User: The target is a SPOR domain-containing protein from Bacteroidota: MRNLNRKKVYLTIILTVFISLIGFTQQKEGIVKIETSAEIDEIIAKKKQFNKSLKKVNGYKIQLFYGNEKNSHKIKEESEALFPDISTKIIFSSPQWKVQVGNYRTRLEADRDLVEIKKEYPGAIVIASEIDIDN

The starting nanobody, numbered sequentially along its chain: QVKLQESGGGLVQPGGSLRLSCASSVPVSSFNFIGWYRQAPGKQRELVAGIFRSGRTGYADSVKGRFTISRDDAKNTVFLQMNSLTTEDTAVYYCNAKDTGLSSYADYWGQGTQVTVSS

This is the structural model for those sequences.
């Protein structure tokens, strides 16, 4: 699992969970909150070193979208608000920008989450993918 | 082509009520999100209330308990019931809908309807 990517996801999730706890405003784009997160992320420089210790294994992810970068960011923010406990990543695979959620060791685990995810994203699909795990 | 048309805005005294409507040219249940934003003069557009595809609703803290969003799938219309209005609710209210597919994204906006709360 990526600790520094979890920090950005964690900060985004905290902001979206905070908005949900105060009210169901998860739809708010969070413009100001993202700027606040940038100040804390000054230690992101350590991300490069931490990522080298991660292991990759075969597994599954759930793909929500592929297309351009701008729309991928919109969908990532929406997904993080709807599913705060599931990690969301934007992956660039030229020329496509993809929005993918989760890191599942088994197809069954992915299919379980897909049930809830399809309620909001009917086109979501399980894909075979390398996933990150700790050493 | 998707079209959203707002109605129901107007002038109302503080403490009054208004009901906004957003009529859609396509089924409102097909959107990932449909709801209301507002923009007061000199301020950024902000989310007010919305309904997700699953029927889950959300509200901005400033309107929670006073505003109620609802969706009538048979009429292809979303409503915003606004009660206990204050002068701080004065804004142009915009209907917004988002449609996200596996390989597509669309973001639709209505023209806006003015709501003015004045004593």
């Amino acid at each position: 699992m990526r600790n520094l990517n979890r920090k950005k996801v964690y900060l985004t999730i905290i902001l979206t969970v905070f908005i949900s706890l105060i009210g169901f405003t998860q739809q708010k784009e969070g413009i100001v909150k993202i700027e606040t997160s940038a100040e804390i992320d000054e230690i992101i420089a350590k991300k490069k070193q931490f990522n080298k210790s991660l292991k990759k294994v075969n597994g599954y992810k759930i793909q929500l979208f592929y297309g351009n970068e701008k729309n991928s960011h919109k969908i990532k923010e929406e997904s993080e608000a709807l599913f705060p406990d599931i990690s969301t990543k934007i992956i660039f695979s030229s020329p496509q920008w993809k929005v993918q959620v989760g890191n599942y060791r088994t197809r069954l685990e992915a299919d379980r989450d897909l049930v809830e995810i399809k309620k909001e994203y009917p086109g979501a699909i399980v894909i075979a993918s390398e996933i990150d795990i700790d050493n | 082509q998707v079209k959203l048309q707002e109605s129901g805005g107007g002038l109302v005294q503080p403490g009054g009520s208004l009901r906004l409507s957003c009529a859609s040219s396509v089924p409102v249940s097909s959107f990932n999100f449909i709801g209301w934003y507002r923009q007061a003069p000199g301020k950024q557009r902000e989310l007010v209330a919305g309904i997700f595809r699953s029927g889950r609703t959300g509200y901005a803290d400033s309107v929670k308990g006073r505003f109620t969003i609802s969706r009538d799938d048979a009429k292809n219309t979303v409503f915003l019931q606004m009660n206990s209005l204050t002068t701080e609710d004065t804004a142009v209210y915009y209907c917004n809908a988002k449609d996200t597919g596996l390989s597509s994204y669309a973001d639709y906006w209505g023209q806006g309807t003015q709501v003015t709360v004045s004593s």

All structures and binding outcomes here come from prediction, not measurement.

The first mutant is Arg56Ala, in the binder's CDR2, where the arginine only grazes target Leu82 and Glu120. Is binding worse or better?

Expert: Predicted binding is far worse, and the mutant has no reliable pose. Such light contacts don't explain so large a loss. The starting design remains the template, the best so far.

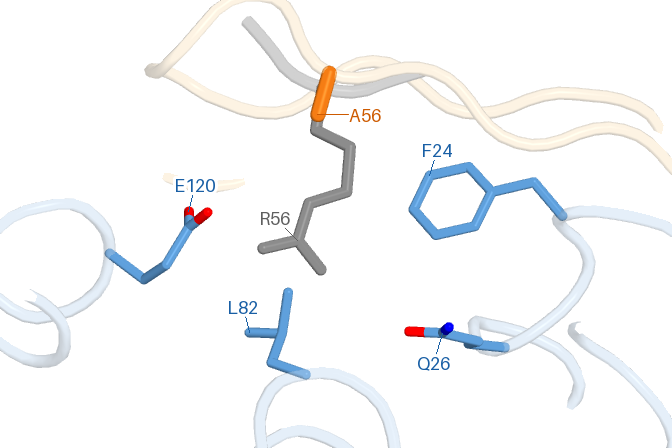
Arg56Ala overlaid on the template's pose near target Leu82 and Glu120, with the old side chain gray, the new one orange and target residues blue. Only one of the repeated predictions is pictured each time, with dashes for its possible hydrogen bonds; only those that persist from model to model count as bonds in the text.

User: How do Tyr59Leu in CDR2, with Gly101Ser and Asp107Asn in CDR3, affect recognition? Tyr59 has no steady contact, Gly101 brushes target Leu64 and Phe65, and Asp107 forms a salt bridge with target Lys74.

Expert: Predicted recognition suffers badly, with no dependable pose. Neutral asparagine cannot form that salt bridge, but any of the three mutations could be responsible.

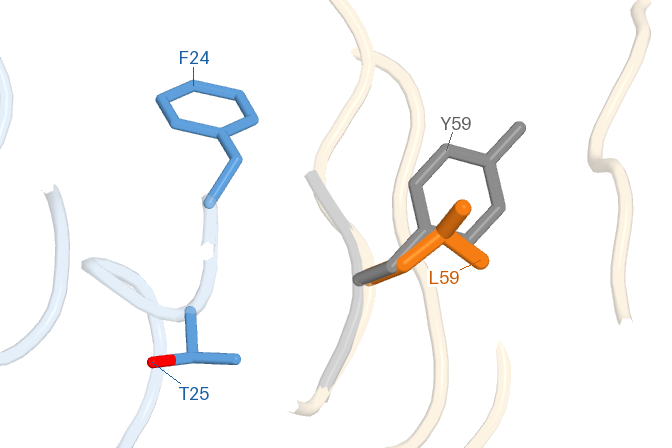
Tyr59Leu overlaid on the template's pose, with target Phe24 and Thr25.

User: In CDR3, Thr100 packs against target Ile75 and Tyr121, Ser104 skims target Phe65, and Tyr105 lies against target Phe65, Asn71, Lys74 and Ile75. Does combining Thr100Tyr, Ser104Lys and Tyr105Arg raise, lower or preserve binding?

Expert: It lowers predicted binding sharply, leaving the placement uncertain. Two added positive charges near target Lys74, a lost ring at 105 and extra bulk at 100 are all plausible causes.

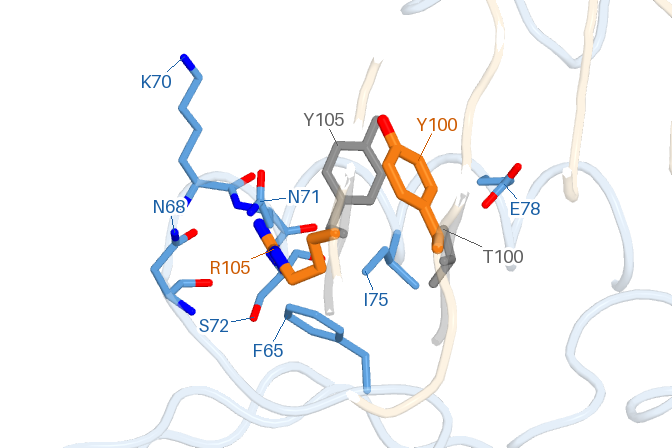
Tyr105Arg and Thr100Tyr overlaid on the template's pose, with target Phe65, Asn71, Ile75 and Glu78.

User: Would the CDR3 mutant Lys98Tyr, Thr100Arg, Leu102Gly beat the template? Lys98 has no steady contact, and Thr100 meets target Ile75 and Tyr121. Leu102 packs against target Gln63, Tyr66 and Ile125, with a backbone-to-backbone hydrogen bond to that tyrosine.

Expert: Probably not; it is predicted to fall far short, without a convincing pose. Glycine removes the leucine's packing and may loosen the loop, while arginine brings charge to a largely nonpolar patch. Their effects can't be separated.

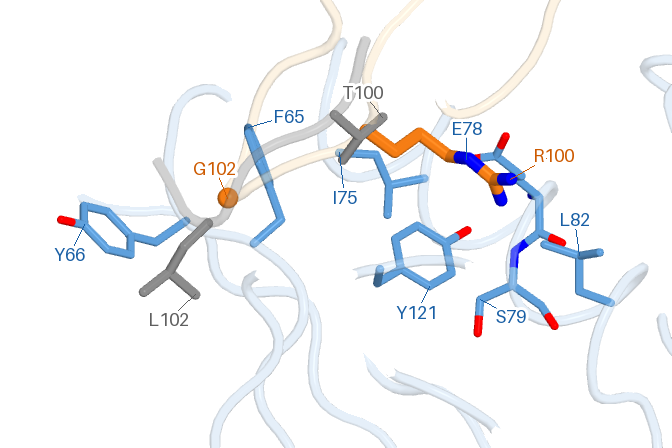
Leu102Gly and Thr100Arg overlaid on the template's pose, with target Tyr66, Ile75 and Tyr121.

User: In CDR2, Ser54 hydrogen-bonds to target Glu120 through both backbone and side chain. Does Ser54Ala undermine what the template does well?

Expert: No, the prediction is that it builds on it. Ala54 keeps the backbone bond and packs against target Lys119, while binder Arg53 gains a hydrogen bond to the backbone of target Glu120. The hydroxyl seems dispensable, and a methyl may let the loop settle more snugly. This mutant becomes the template.

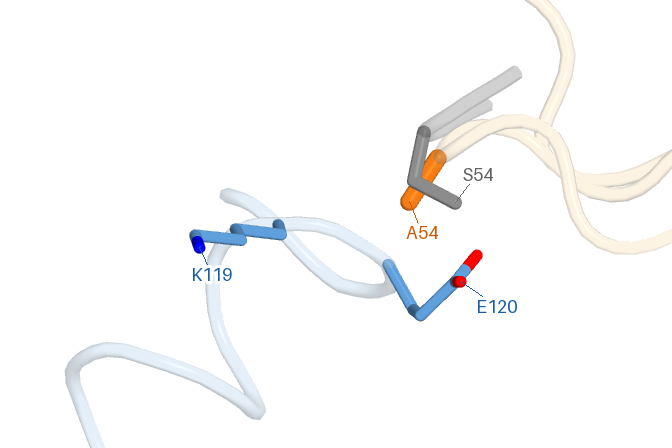
Ser54Ala, with target Lys119 and Glu120.

User: Evaluate the effect of Leu102Tyr, Ser104Ile and Tyr105Leu on affinity. Leu102 still sits against target Gln63, Tyr66 and Ile125, Ser104 grazes target Phe65, and Tyr105 rests on target Asn71, Lys74 and Ile75.

Expert: Computed affinity decreases greatly, and no trustworthy pose emerges. Exchanging the aromatic and aliphatic side chains may spoil the fit in both places, though Ile104 could also contribute.

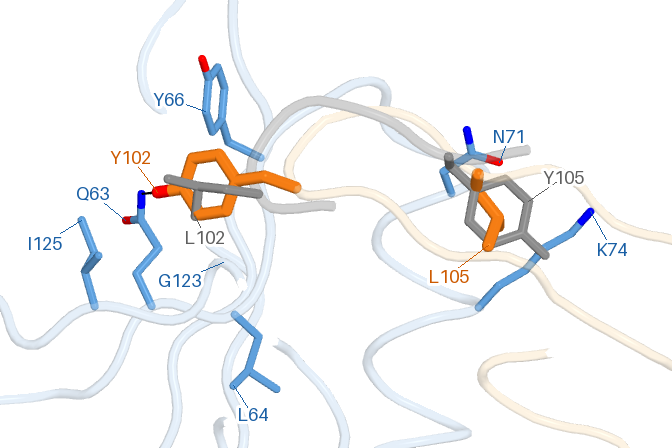
Leu102Tyr and Tyr105Leu, with target Gln63, Tyr66, Asn71, Lys74 and Ile125.

User: Is binding worse or better with Leu102Phe, Ser103Asp and Asp107Trp? Binder Leu102 and Ser103 both pack against target Tyr66, and Asp107 now only brushes target Lys74.

Expert: Much worse in the prediction, with the pose unresolved. A ring at 102 may be too bulky, but the charge at 103 or the large tryptophan could equally be the trouble.

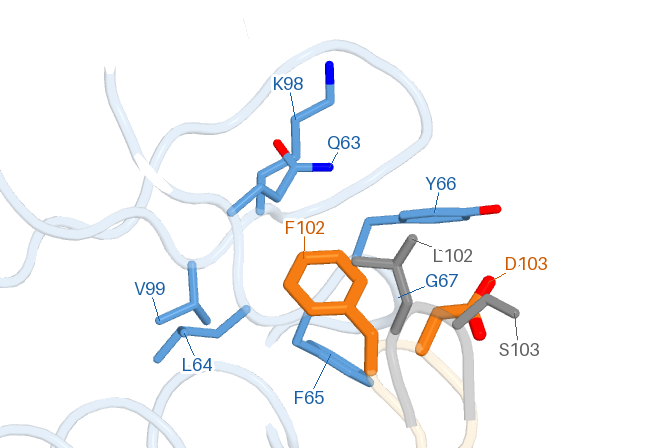
Leu102Phe and Ser103Asp overlaid on the template's pose, with target Gln63, Phe65 and Tyr66.

User: Phe52, in CDR2, leans on target Glu78 and Leu82. What does Phe52His do to recognition?

Expert: Modelled recognition suffers heavily. His52 keeps target Leu82 but trades Glu78 for Glu120, and binder Arg53 loses its bond to that residue's backbone. The smaller, more polar ring may sit less well in this template.

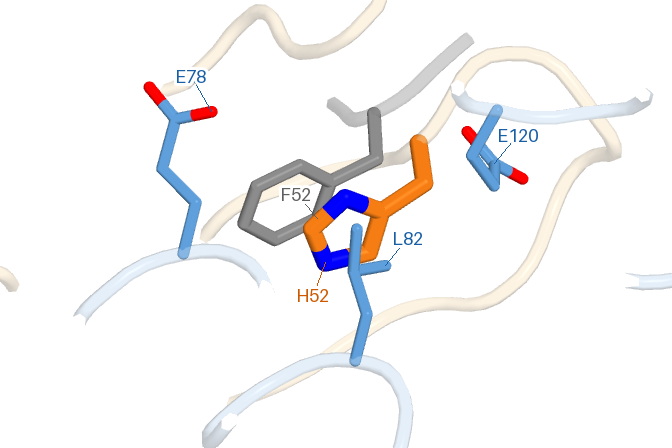
Phe52His, with target Glu78, Leu82 and Glu120.

User: Does combining Phe33Leu, Phe52Glu and Tyr105Arg raise, lower or preserve binding? Phe33, in CDR1, skims target Glu78, Phe52 contacts target Glu78 and Leu82, and Tyr105 covers target Asn71, Lys74 and Ile75.

Expert: It lowers expected binding steeply, and no clear pose is found. Three rings vanish at once, and like charges may repel: binder Glu52 with target Glu78, and binder Arg105 with target Lys74.

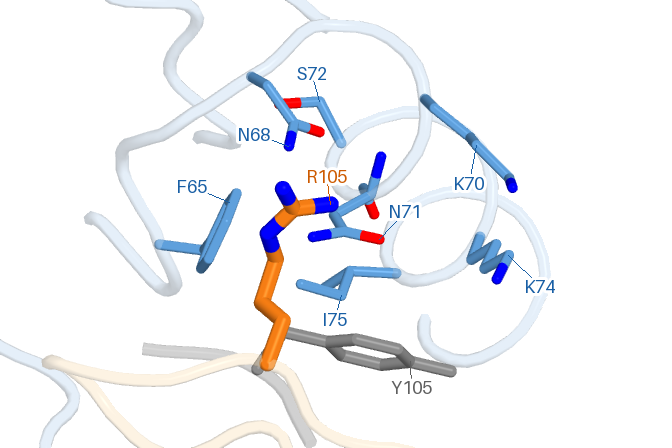
Tyr105Arg overlaid on the template's pose, with target Phe65, Asn71, Lys74 and Ile75.

User: Arg53, in CDR2, packs against target Glu120 and Pro122, and hydrogen-bonds to that glutamate through both side chain and backbone. Would Arg53Leu beat the template?

Expert: Probably not; it is predicted to fall short. Leu53 keeps the packing and backbone bond, and binder Tyr105 regains target Phe65, but the side-chain bond is gone. Leucine seems to replace arginine's nonpolar stem but not its charged tip.

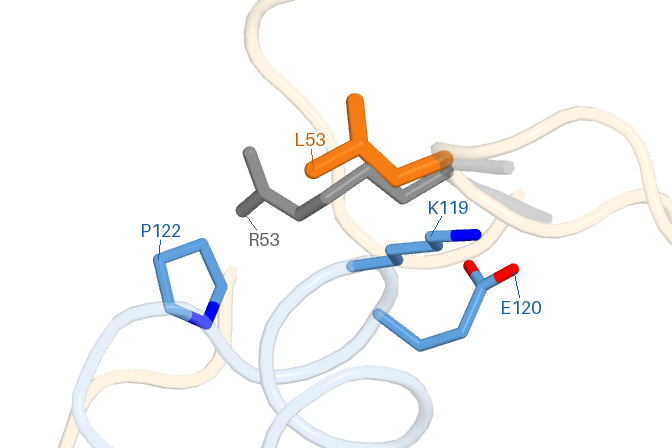
Arg53Leu, with target Lys119, Glu120 and Pro122.

User: Does combining Phe52His, Thr100Ile and Gly101Thr undermine the template? Phe52 touches target Glu78 and Leu82, Thr100 touches target Ile75 and Tyr121, and Gly101 grazes target Leu64 and Phe65.

Expert: No, it is predicted to build on it, and all three mutations enter the template. Each position keeps its partners. Binder Tyr105 picks up target Phe65, while binder Arg53 loses its bond to the backbone of target Glu120.

Since Phe52His alone did badly, the gain probably depends on one or both CDR3 mutations. Isoleucine may suit the nonpolar patch better, and threonine may stiffen the loop, but neither is isolated.

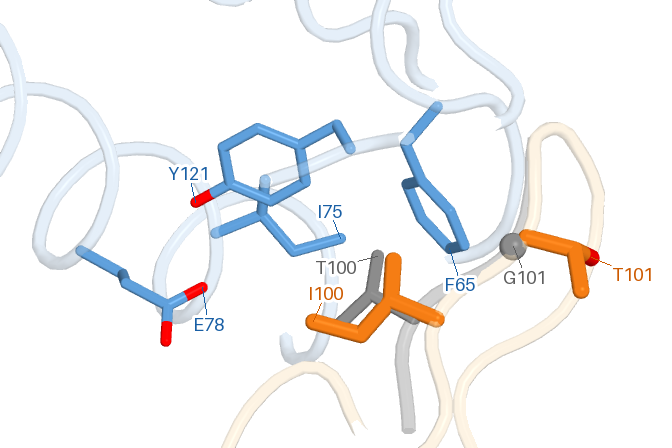
Thr100Ile and Gly101Thr, with target Phe65, Ile75, Glu78 and Tyr121.

User: Binder Asp107 makes only glancing contact with target Lys74. How does Asp107Glu affect affinity?

Expert: There is no discernible effect on predicted affinity, so the template keeps Asp107. The longer glutamate does form a salt bridge with target Lys74, but such pairs, when exposed to water, often add little.

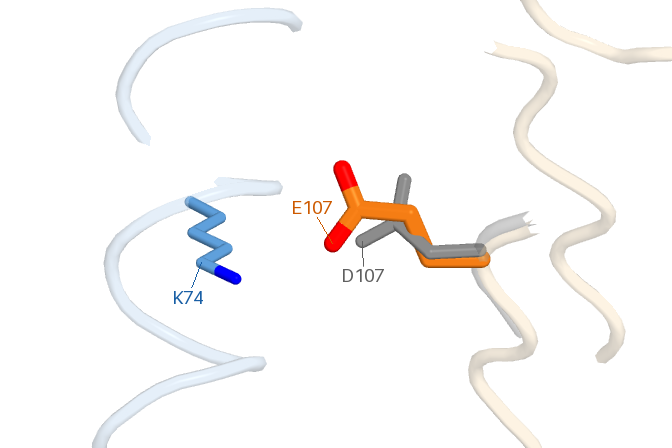
Asp107Glu, with target Lys74.

User: Binder Ile100 nestles against target Ile75 and Tyr121. Is binding worse or better with Ile100Leu?

Expert: Far worse, by prediction, with no reliable pose. The two side chains are isomers, so shape is the likely issue. Isoleucine and the earlier threonine both branch next to the backbone, whereas leucine branches farther out.

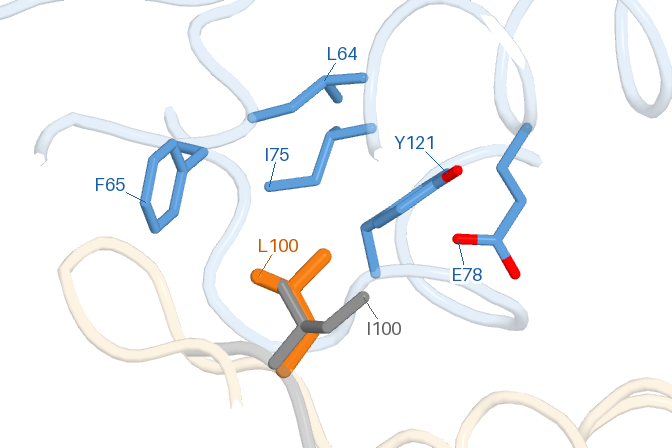
Ile100Leu, with target Phe65, Ile75, Glu78 and Tyr121.

User: Binder Arg56 now packs against target Leu82 and hydrogen-bonds to the backbone of target Ala81. How does Arg56Phe affect recognition?

Expert: Predicted recognition suffers. Phe56 retains the packing but cannot donate the hydrogen bond. Together with the larger loss for alanine on the starting design, this suggests that both bulk and a polar tip help here.

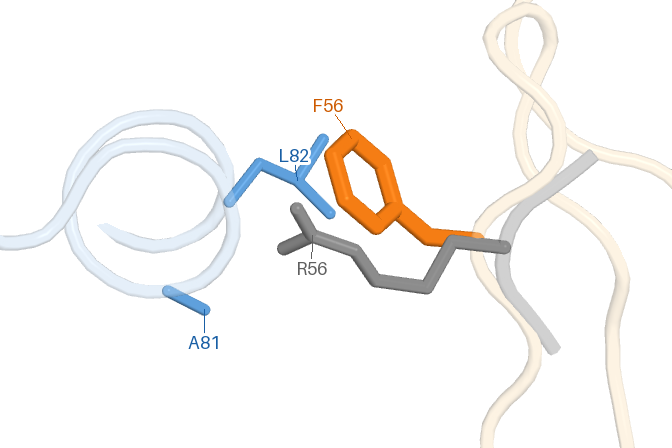
Arg56Phe, with target Ala81 and Leu82.

User: Binder Arg53 now lies along target Lys119, Glu120 and Pro122, its backbone bonded to the glutamate. Does Arg53Gly raise, lower or preserve binding?

Expert: It lowers computed binding greatly. Gly53 only brushes target Lys119 and Glu120. Binder His52 loses target Glu78 and Leu82, and binder Ala54 stops packing against target Glu120.

A new salt bridge from binder Arg56 to target Glu120 and a hydrogen bond from binder Tyr105 to target Glu78 don't compensate. The arginine at 53 probably helps seat all of CDR2.

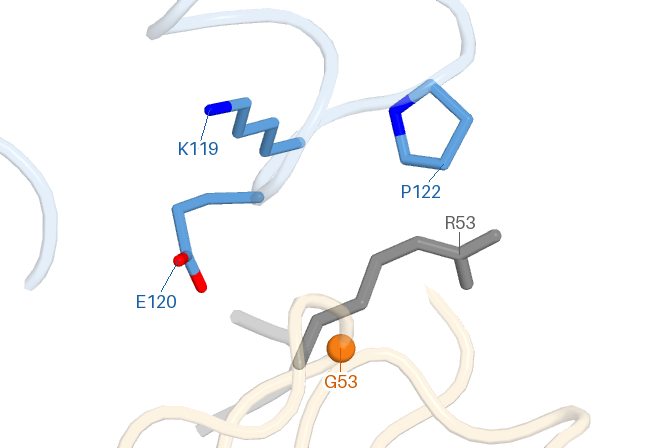
Arg53Gly, with target Lys119, Glu120 and Pro122.

User: Gly58, in CDR2, has no steady contact with the target. Would Gly58Lys beat the template?

Expert: Most likely, yes: predicted binding is better, and this becomes the template. Lys58 has no steady contact either, so the contacts don't explain the gain. Replacing a flexible glycine might steady the loop.

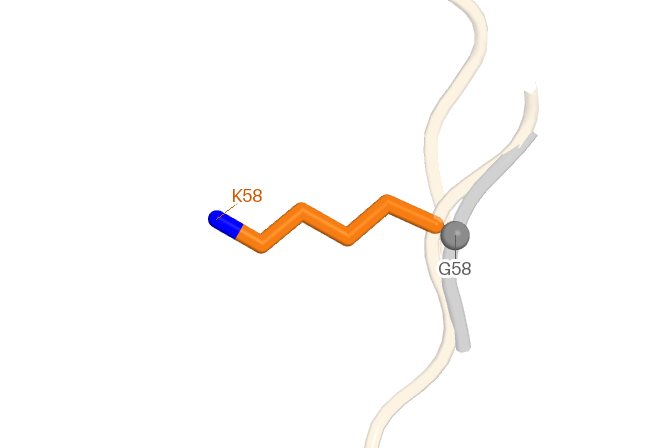
Gly58Lys, with no target residue close enough to be drawn.

User: Binder Arg53 keeps its packing and its backbone bond to target Glu120, and now also hydrogen-bonds to the backbone of target Lys119. Does Arg53Asn undermine the template?

Expert: Yes, severely, according to the prediction. Asn53 keeps both hydrogen bonds but none of the packing, and binder Ala54 loses its packing against target Lys119 and Glu120. Binder Asp107 gains a salt bridge with target Lys74, to no avail. As leucine cost less than glycine or asparagine, a side chain large enough to pack seems to matter most.

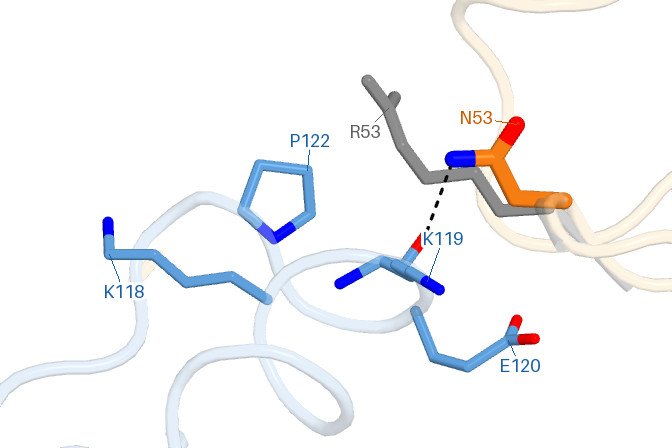
Arg53Asn, with target Lys118, Lys119, Glu120 and Pro122.

User: Which design is best overall?

Expert: The one carrying Phe52His, Ser54Ala, Gly58Lys, Thr100Ile and Gly101Thr. It is predicted to bind far better than the start, with a confidently modelled interface.

Its sequence is: QVKLQESGGGLVQPGGSLRLSCASSVPVSSFNFIGWYRQAPGKQRELVAGIHRAGRTKYADSVKGRFTISRDDAKNTVFLQMNSLTTEDTAVYYCNAKDITLSSYADYWGQGTQVTVSS

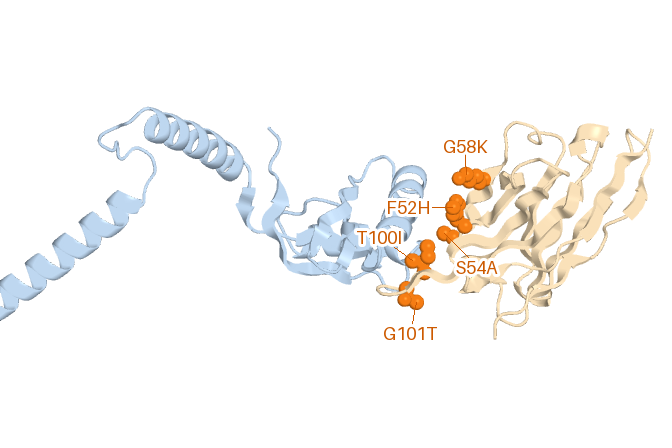
The final complex, with the target pale blue, the binder pale orange and side chains that differ from the start as orange spheres.

User: What does this target want from a binder?

Expert: The predictions favor two main areas of contact. In one, CDR2 wants a long arginine at 53 along target Lys119, Glu120 and Pro122, a small alanine at 54, and another arginine at 56 bonding to the backbone of target Ala81 and Leu82. Binder Asn32 adds a bond to the backbone of target Glu120. A ring at 52 covers target Glu78 and Leu82, with histidine favored only alongside Ile100 and Thr101. Lysine is preferred to glycine at 58, without steady contact.

In the other, CDR3 wants a side chain branched near the backbone at 100, against target Ile75. Binder Leu102 and Ser103 meet target Tyr66, and binder Tyr105 spans target Phe65, Asn71, Lys74 and Ile75. These three were only changed in combinations, so their individual importance is less certain.

The predictions argue against replacing either arginine, putting leucine at 100, or remodelling positions 102 to 105 heavily. They also give little reason to chase a salt bridge with target Lys74.